# Fitting a nanobody to a DsrE/DsrF-like protein

How do you grip a surface where greasy side chains lie among acids and exposed backbone groups? Covering the hydrophobic parts can pay, but any polar group buried along the way needs a partner to replace the water it loses. That is the problem posed by this site on a DsrE/DsrF-like protein from Thiohalomonas denitrificans.

Target sequence: MKLGVVITGEEMAGPAADLLQAAADRNHELRCFLTDTGIRALDQSGIQELVGSDRLTLAVCEFSMERFEQTVPSAVADAVIVGGQYQDAELAHWCDRVVVY

Starting nanobody: QVQLVESGGGLVQAGGTLKLSCAASGSSFSIHYMAWYRQAPGKQRELVASINYFGGTKYADSVKGRFTISKDNAENTLYLRMNSLKPEDTAVYYCKARETYGWRIVHYWGQGTQVTVSS

Here is the predicted structure of the unmutated complex.
């Protein structure tokens, strides 16, 4: 299954990381887009591990990165896609399901 | 399509310095993940240094403190300054770029430039 996850709030970063891990354990294809305060999910070790093992494709909103002064952990900096609302639109087109946190 | 052309290789004595260049053409001026790899005869191609979208760099342990990766976004050119060269640095050096468009990731390789370090 192709699963997309959009994380919009930092308070939901933990629950979203748990969902992504469970979906990865079931060998789903995963894309995740971080925007607004959801950009803080970059600091979630579970998300970093999934990106580092090529089980998750991660994109971040450039505007949110600047607005909230979020630093990018070295664990994901080489792999992360920097984008905007275009990623959100393409996610909906690609995925079988999209979950928004 | 991105095309990568390496230059600056050659023969140098141990302890010497070389500066490799990799000119990228055929695409937008957007920032890419870019890297230098090398392959010595009979060995697998290995990462030497990389620079990511945010300007963060990584180096192989064997070259830390001796090599410096940099990128000129205005000229769309990647560099590798190699100091204190050793015979074990002898290899073909390849430029790699990763371009992202939406959620698509495309990898590009140059054809390589030979670096030979004599003792």

Every structure and every change in binding here comes from a computer model, and none is measured. Numbering runs sequentially along each chain, without an antibody scheme. Each mutant is compared with the baseline, the best binder so far.

## CDR2 and the tip of CDR3

Binder Asn52 lies against target Ala77 and Asp78, hydrogen-bonding to the latter. With Asn52Thr, would you expect a stronger or weaker binder?

Result: Far weaker, by prediction, so Asn52 stays. The model cannot place this mutant reliably. Threonine is shorter and branched, and may miss the hydrogen bond or disturb the loop.

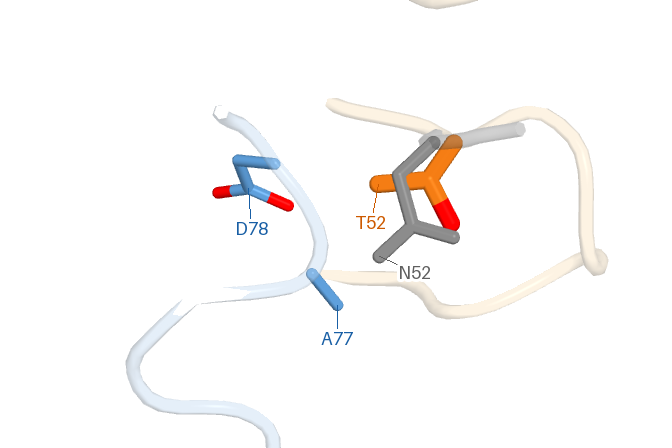
Asn52Thr laid onto the earlier pose near target Ala77 and Asp78, with the old side chain gray, the new one orange and target residues blue. Throughout, dashed lines are the polar contacts of just the one model drawn; the text counts only contacts that most of the models share.

Binder Gly102 makes a backbone hydrogen bond to target Gln87. Suppose a colleague thinks Gly102Tyr binds more poorly. Do you agree?

Result: No, predicted binding is stronger, and this becomes the baseline. Tyrosine keeps the bond and rests on target Tyr86 and Glu90. The added surface probably helps, although binder Trp103 loses a backbone bond to Glu90.

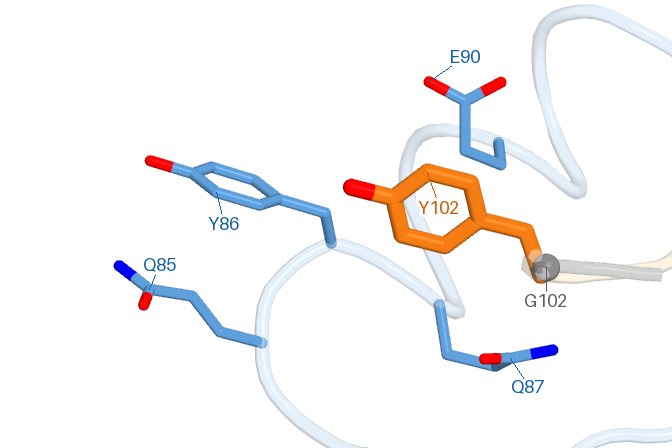
Gly102Tyr with target Gln85, Tyr86, Gln87 and Glu90.

Binder Phe54 covers a hydrophobic patch of target Met65, Val72, Ala77, Val80 and Val82. Is Phe54Gln likely to make the binder stickier?

Result: No, it is predicted to be much less sticky and is set aside. Glutamine turns to the backbone of target Gln70 and Val72 and touches Thr71, while binder His32 loses its hydrogen bond to target Val82. In this setting, the new bonds apparently do not repay the lost packing.

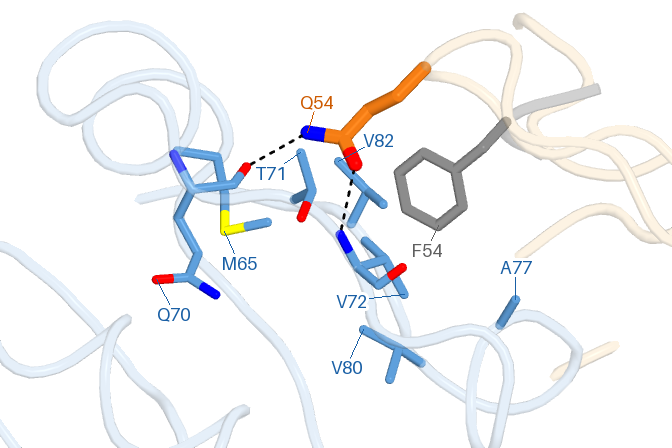
Phe54Gln with target Met65, Gln70, Thr71, Val72, Ala77, Val80 and Val82.

## The target's 78–82 stretch and the tryptophan site

Binder His32 touches target Ile81 and Val82, bonding to the Val82 backbone. Binder Arg98 bonds to the target backbone from Asp78 to Val80, and binder Thr100 grazes Ile81. Would His32Tyr + Arg98Leu + Thr100Pro mature affinity?

Result: No, predicted affinity erodes sharply, and no dependable complex emerges. Leucine cannot supply arginine's hydrogen bonds, and proline may bend CDR3, but the causes cannot be separated.

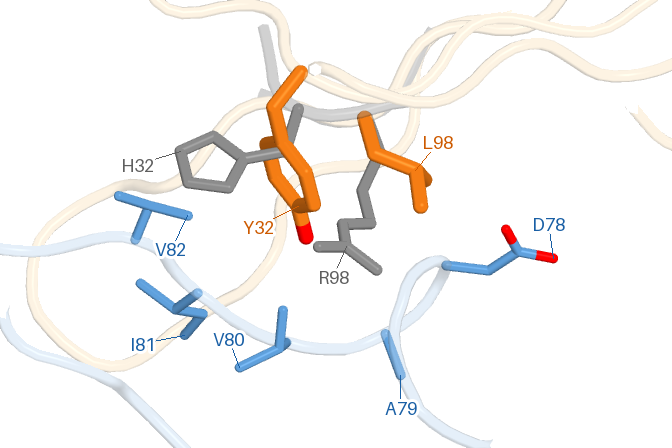
His32Tyr and Arg98Leu laid onto the earlier pose beside target Asp78 to Val82.

Binder Trp103 nestles among target Arg31, Cys32, Phe33, Thr57, Ala59, Gln87, Glu90 and Leu91. Binder Tyr102 still rests on target Tyr86 and Glu90, and His32 on target Ile81 and Val82. How would binding shift with His32Met + Tyr102Val + Trp103Thr?

Result: It is expected to weaken greatly, and the binding mode is uncertain. Threonine fills little of the space an indole ring occupies, making it a likely culprit, though not an isolated one.

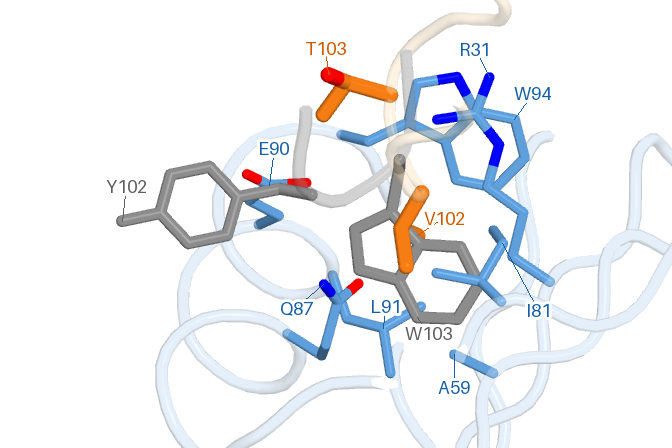
Trp103Thr and Tyr102Val with target Arg31, Ala59, Ile81, Gln87, Glu90, Leu91 and Trp94.

Binder Tyr33 leans on target Asp78, Ile105 leans on target Ile81, and Trp103 fills the site just described. Does Tyr33Leu + Trp103Tyr + Ile105Leu bind more tightly or more loosely?

Result: Much more loosely, the model predicts. Leu33 still meets Asp78, but Leu105 has no lasting contact, and Tyr103 fails to reach target Cys32 and Phe33. The smaller ring may underfill the site, although the other substitutions could contribute.

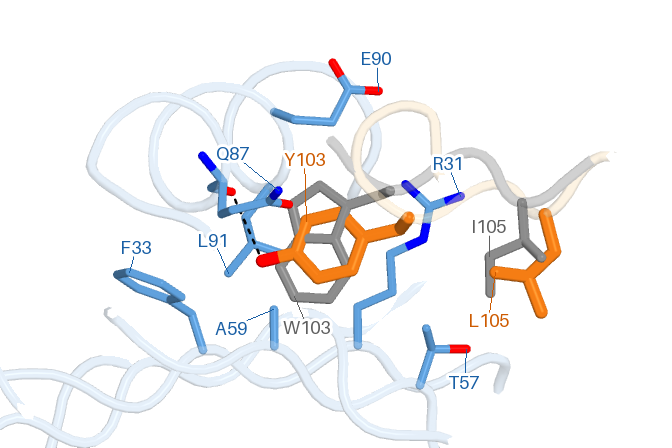
Trp103Tyr and Ile105Leu with target Arg31, Phe33, Thr57, Ala59, Gln87, Glu90 and Leu91.

Binder His32, Asn52 and Arg98 all hydrogen-bond along the target's 78–82 stretch. Would His32Ile + Asn52Met + Arg98Phe give a stronger or weaker binder?

Result: Far weaker in the prediction, with no trustworthy pose. These hydrophobic replacements probably leave the target's polar groups without partners.

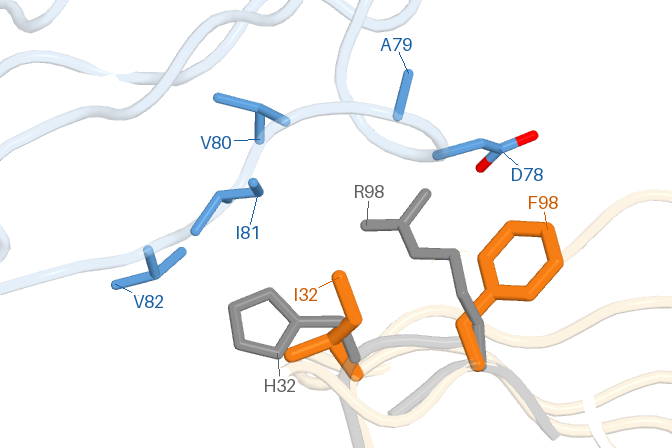
Arg98Phe and His32Ile laid onto the earlier pose beside target Asp78 to Val82.

Binder Phe54 still covers the hydrophobic patch, Arg98 holds the target backbone, and Tyr102 lies on target Tyr86 and Glu90. Our colleague expects Phe54Gln + Arg98Asn + Tyr102Gly to bind more poorly. Is that so?

Result: No, computed binding improves, and all three substitutions enter the baseline. Gln54 again bonds to the backbone of target Gln70 and Val72. Asn98 bonds to the target Asp78 backbone, and Gly102 to target Gln87. Binder Tyr33 gains contact with target Ala77, and Ile105 with target Ala79.

Phe54Gln fared badly alone, so its value depends on its company. Perhaps smaller residues at 98 and 102 let the binder settle differently, but the contacts do not establish this.

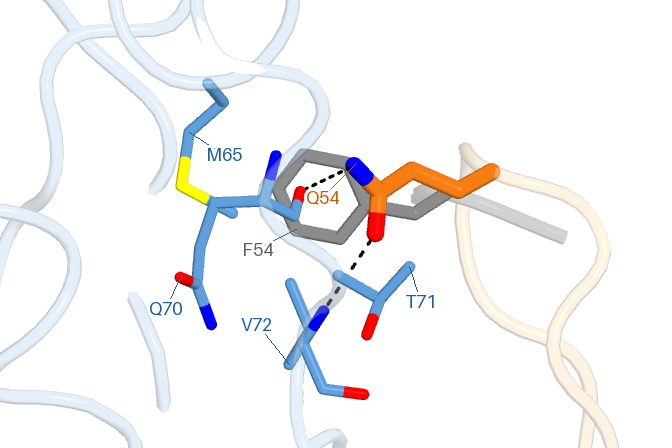
Phe54Gln, with the old binder laid onto the new pose, near target Met65, Gln70, Thr71 and Val72.

## The rim of the interface

Binder Lys58, which began in a salt bridge with target Asp78, now just touches target Ser74. Is Lys58Glu likely to make the binder stickier?

Result: No, predicted binding is about the same, and the baseline stands. Glutamate also touches Ser74. With no charged partner in contact, reversing the charge seems to matter little.

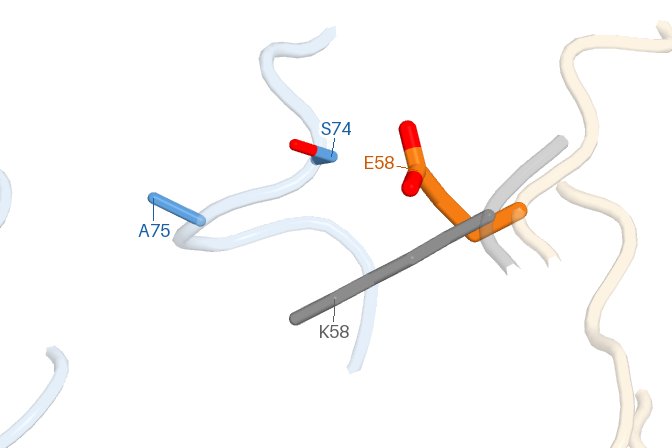
Lys58Glu beside target Ser74 and Ala75.

Binder Phe29 makes no persistent contact with the target, and Lys58 remains beside target Ser74. Would Phe29Ser + Lys58Glu mature affinity?

Result: No, modelled affinity stays flat, and neither is kept. Ser29 also stays clear of the target, while Glu58 meets Ser74. Both positions appear peripheral.

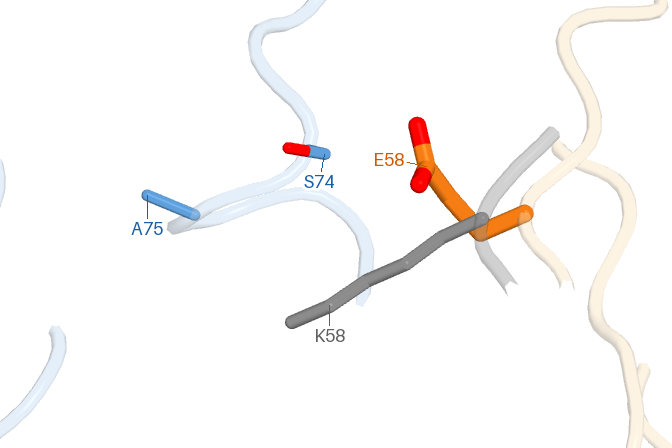
Lys58Glu in the double mutant, with target Ser74 and Ala75.

## Around the target's Ile81 and Val82

Binder Tyr53 rests on target Val82, Gly102 bonds to target Gln87, and Ile105 covers target Ala79 and Ile81. How would binding shift with Tyr53Asn + Gly102Asp + Ile105Leu?

Result: It is predicted to weaken greatly. Leu105 keeps its partners, but Asn53 loses touch with the target, and Asp102 brings a negative charge close to target Glu90. Lost packing and repulsion plausibly outweigh a new salt bridge from binder Lys96 to target Asp78.

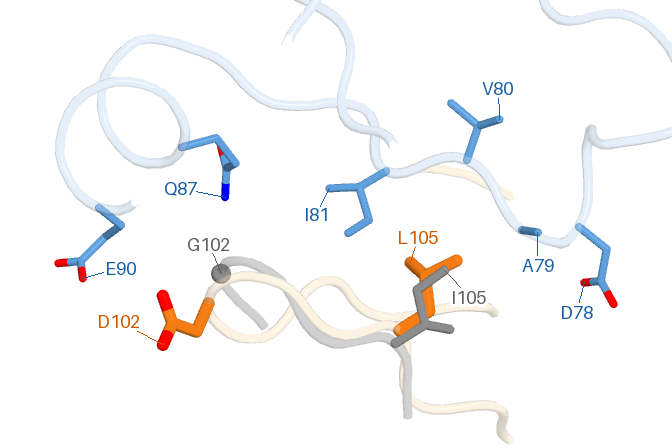
Ile105Leu and Gly102Asp with target Asp78 to Ile81, Gln87 and Glu90.

Binder Ser28 has no regular target contact, while Ile105 lies on target Ala79 and Ile81. Does Ser28Thr + Ile105Leu bind more tightly or more loosely?

Result: More tightly, by prediction, and the pair joins the baseline. Thr28 stays away from the target and Leu105 has the same neighbors as isoleucine. The contacts do not explain the gain, and neither substitution can claim it alone.

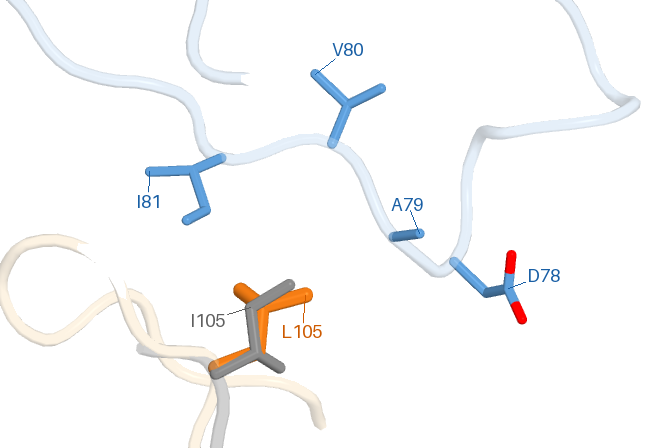
Ile105Leu beside target Asp78, Ala79, Val80 and Ile81.

Binder Tyr53 now spans target Glu62 and Val82. Would Tyr53Leu be a stronger or weaker binder?

Result: Far weaker, as modelled, so tyrosine stays. Leucine touches Glu62 but loses Val82, and neighboring binder Gln54 loses its bond to target Val72. New contacts with target Asp78 do not compensate. The ring's reach seems to matter more than hydrophobicity alone.

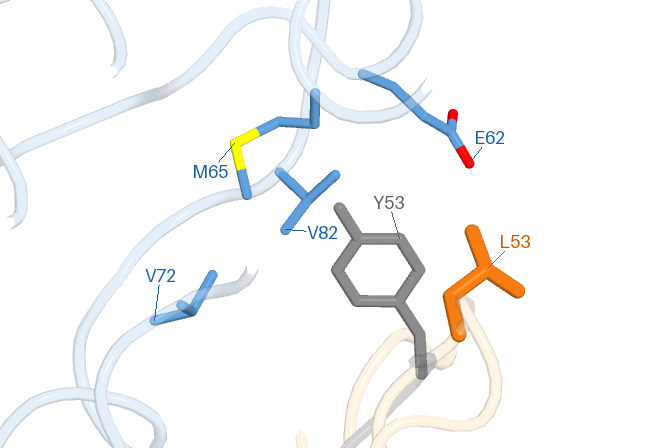
Tyr53Leu with target Glu62, Met65, Val72 and Val82.

Binder Asn52 now only brushes target Val72 and Ala77. Tyr53 spans target Glu62 and Val82, and Leu105 covers target Ala79 and Ile81. Will Asn52Asp + Tyr53Arg + Leu105Thr bind more poorly, as our colleague thinks?

Result: Yes, predicted binding is much poorer, and the model finds no convincing arrangement. Arginine might have paired with Glu62, but the mutant gives up a ring and a hydrophobic side chain while adding an acid near an acidic surface. Any of these could hurt.

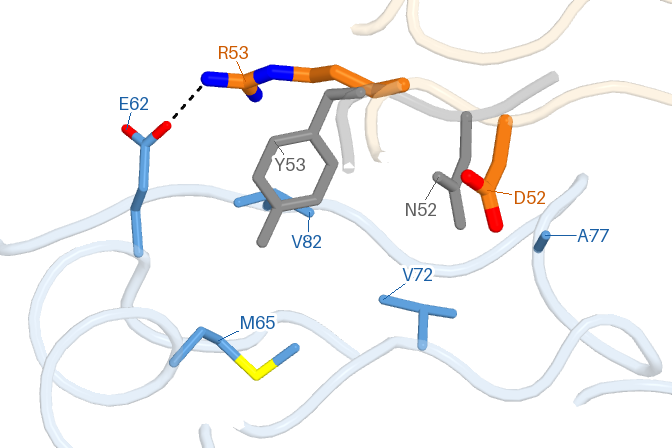
Tyr53Arg and Asn52Asp with target Glu62, Met65, Val72, Ala77 and Val82.

## Asp78 and the neighboring backbone

Binder Tyr33 lies against target Ala77 and Asp78, and Thr100 against target Ile81. Is Tyr33Arg + Thr100Ser likely to make the binder stickier?

Result: No, it is expected to be far less sticky. The packing partners remain, and binder Arg33 and Lys96 both form salt bridges with Asp78, so the contacts give no clear reason. Exposed salt bridges often earn little, perhaps less than a ring and a methyl group provide.

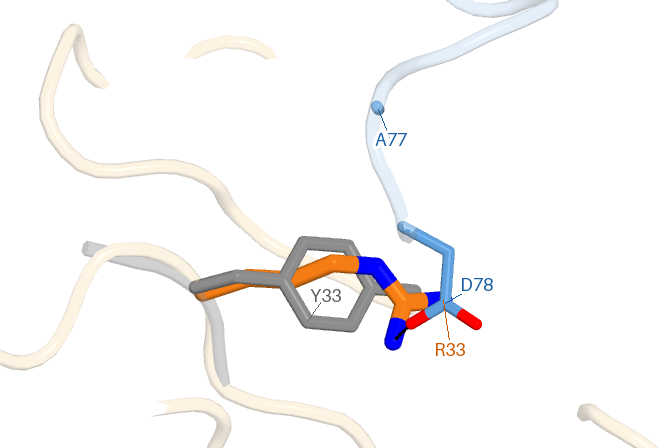
Tyr33Arg beside target Ala77 and Asp78.

Binder Asn52 skims target Val72 and Ala77, Asn98 bonds to the target Asp78 backbone, and Thr100 touches target Ile81. Would Asn52Pro + Asn98His + Thr100Tyr mature affinity?

Result: No, computed affinity falls steeply, and the baseline stands. His98 keeps the backbone bond, Tyr100 adds packing and a hydrogen bond at target Val82, and Pro52 hardly meets the target. The bonds around binder Tyr53 and Gln54 rearrange, so proline may distort CDR2, but that is conjecture.

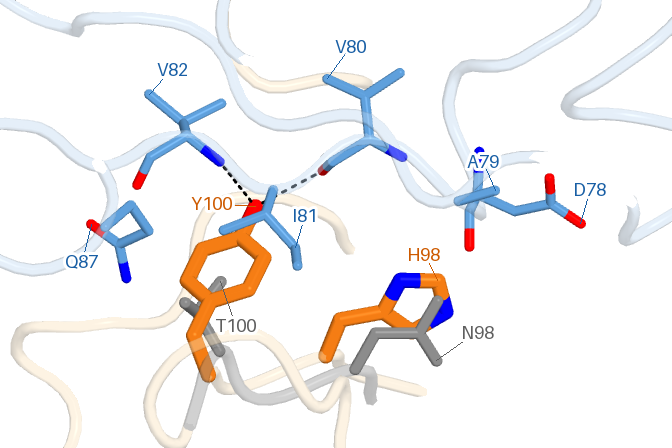
Thr100Tyr and Asn98His with target Asp78 to Val82 and Gln87.

## What the target asks of a binder

The best design carries Ser28Thr + Phe54Gln + Arg98Asn + Ile105Leu. It is predicted to bind far better than the starting nanobody, with a confidently modelled interface.

Final sequence: QVQLVESGGGLVQAGGTLKLSCAASGSTFSIHYMAWYRQAPGKQRELVASINYQGGTKYADSVKGRFTISKDNAENTLYLRMNSLKPEDTAVYYCKANETYGWRLVHYWGQGTQVTVSS

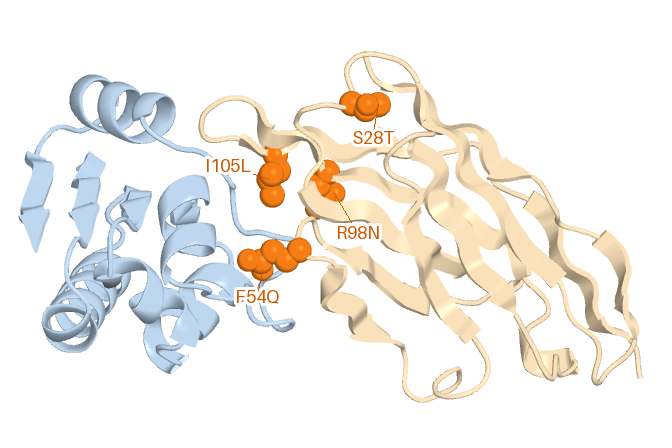
The final complex, with the target pale blue, the binder pale orange and the side chains that differ from the start as orange spheres.

The predictions favor a large aromatic anchor, binder Trp103, reaching target Cys32 and Phe33. They favor tyrosine at binder 53 across target Glu62 and Val82, and at binder 33 against target Ala77 and Asp78. Binder His32, Thr100 and Leu105 complete the cover over target Ala79, Ile81 and Val82. Of these positions, only 53 is tested alone.

The target's exposed backbone suits polar partners, here binder Gln54 and Asn98, which arrive together with a return to Gly102. Asn52 is worth keeping despite its faint final contacts, since every mutant that replaces it fares badly. Binder positions 29 and 58 look tolerant.

The predictions discourage shrinking the anchor, replacing backbone-binding side chains with hydrophobic ones, and putting an acid beside target Glu90. Extra salt bridges to target Asp78 rescue none of the mutants that gain them. They favor judging substitutions in combination, because glutamine at 54 loses in one setting and belongs to the best design in another.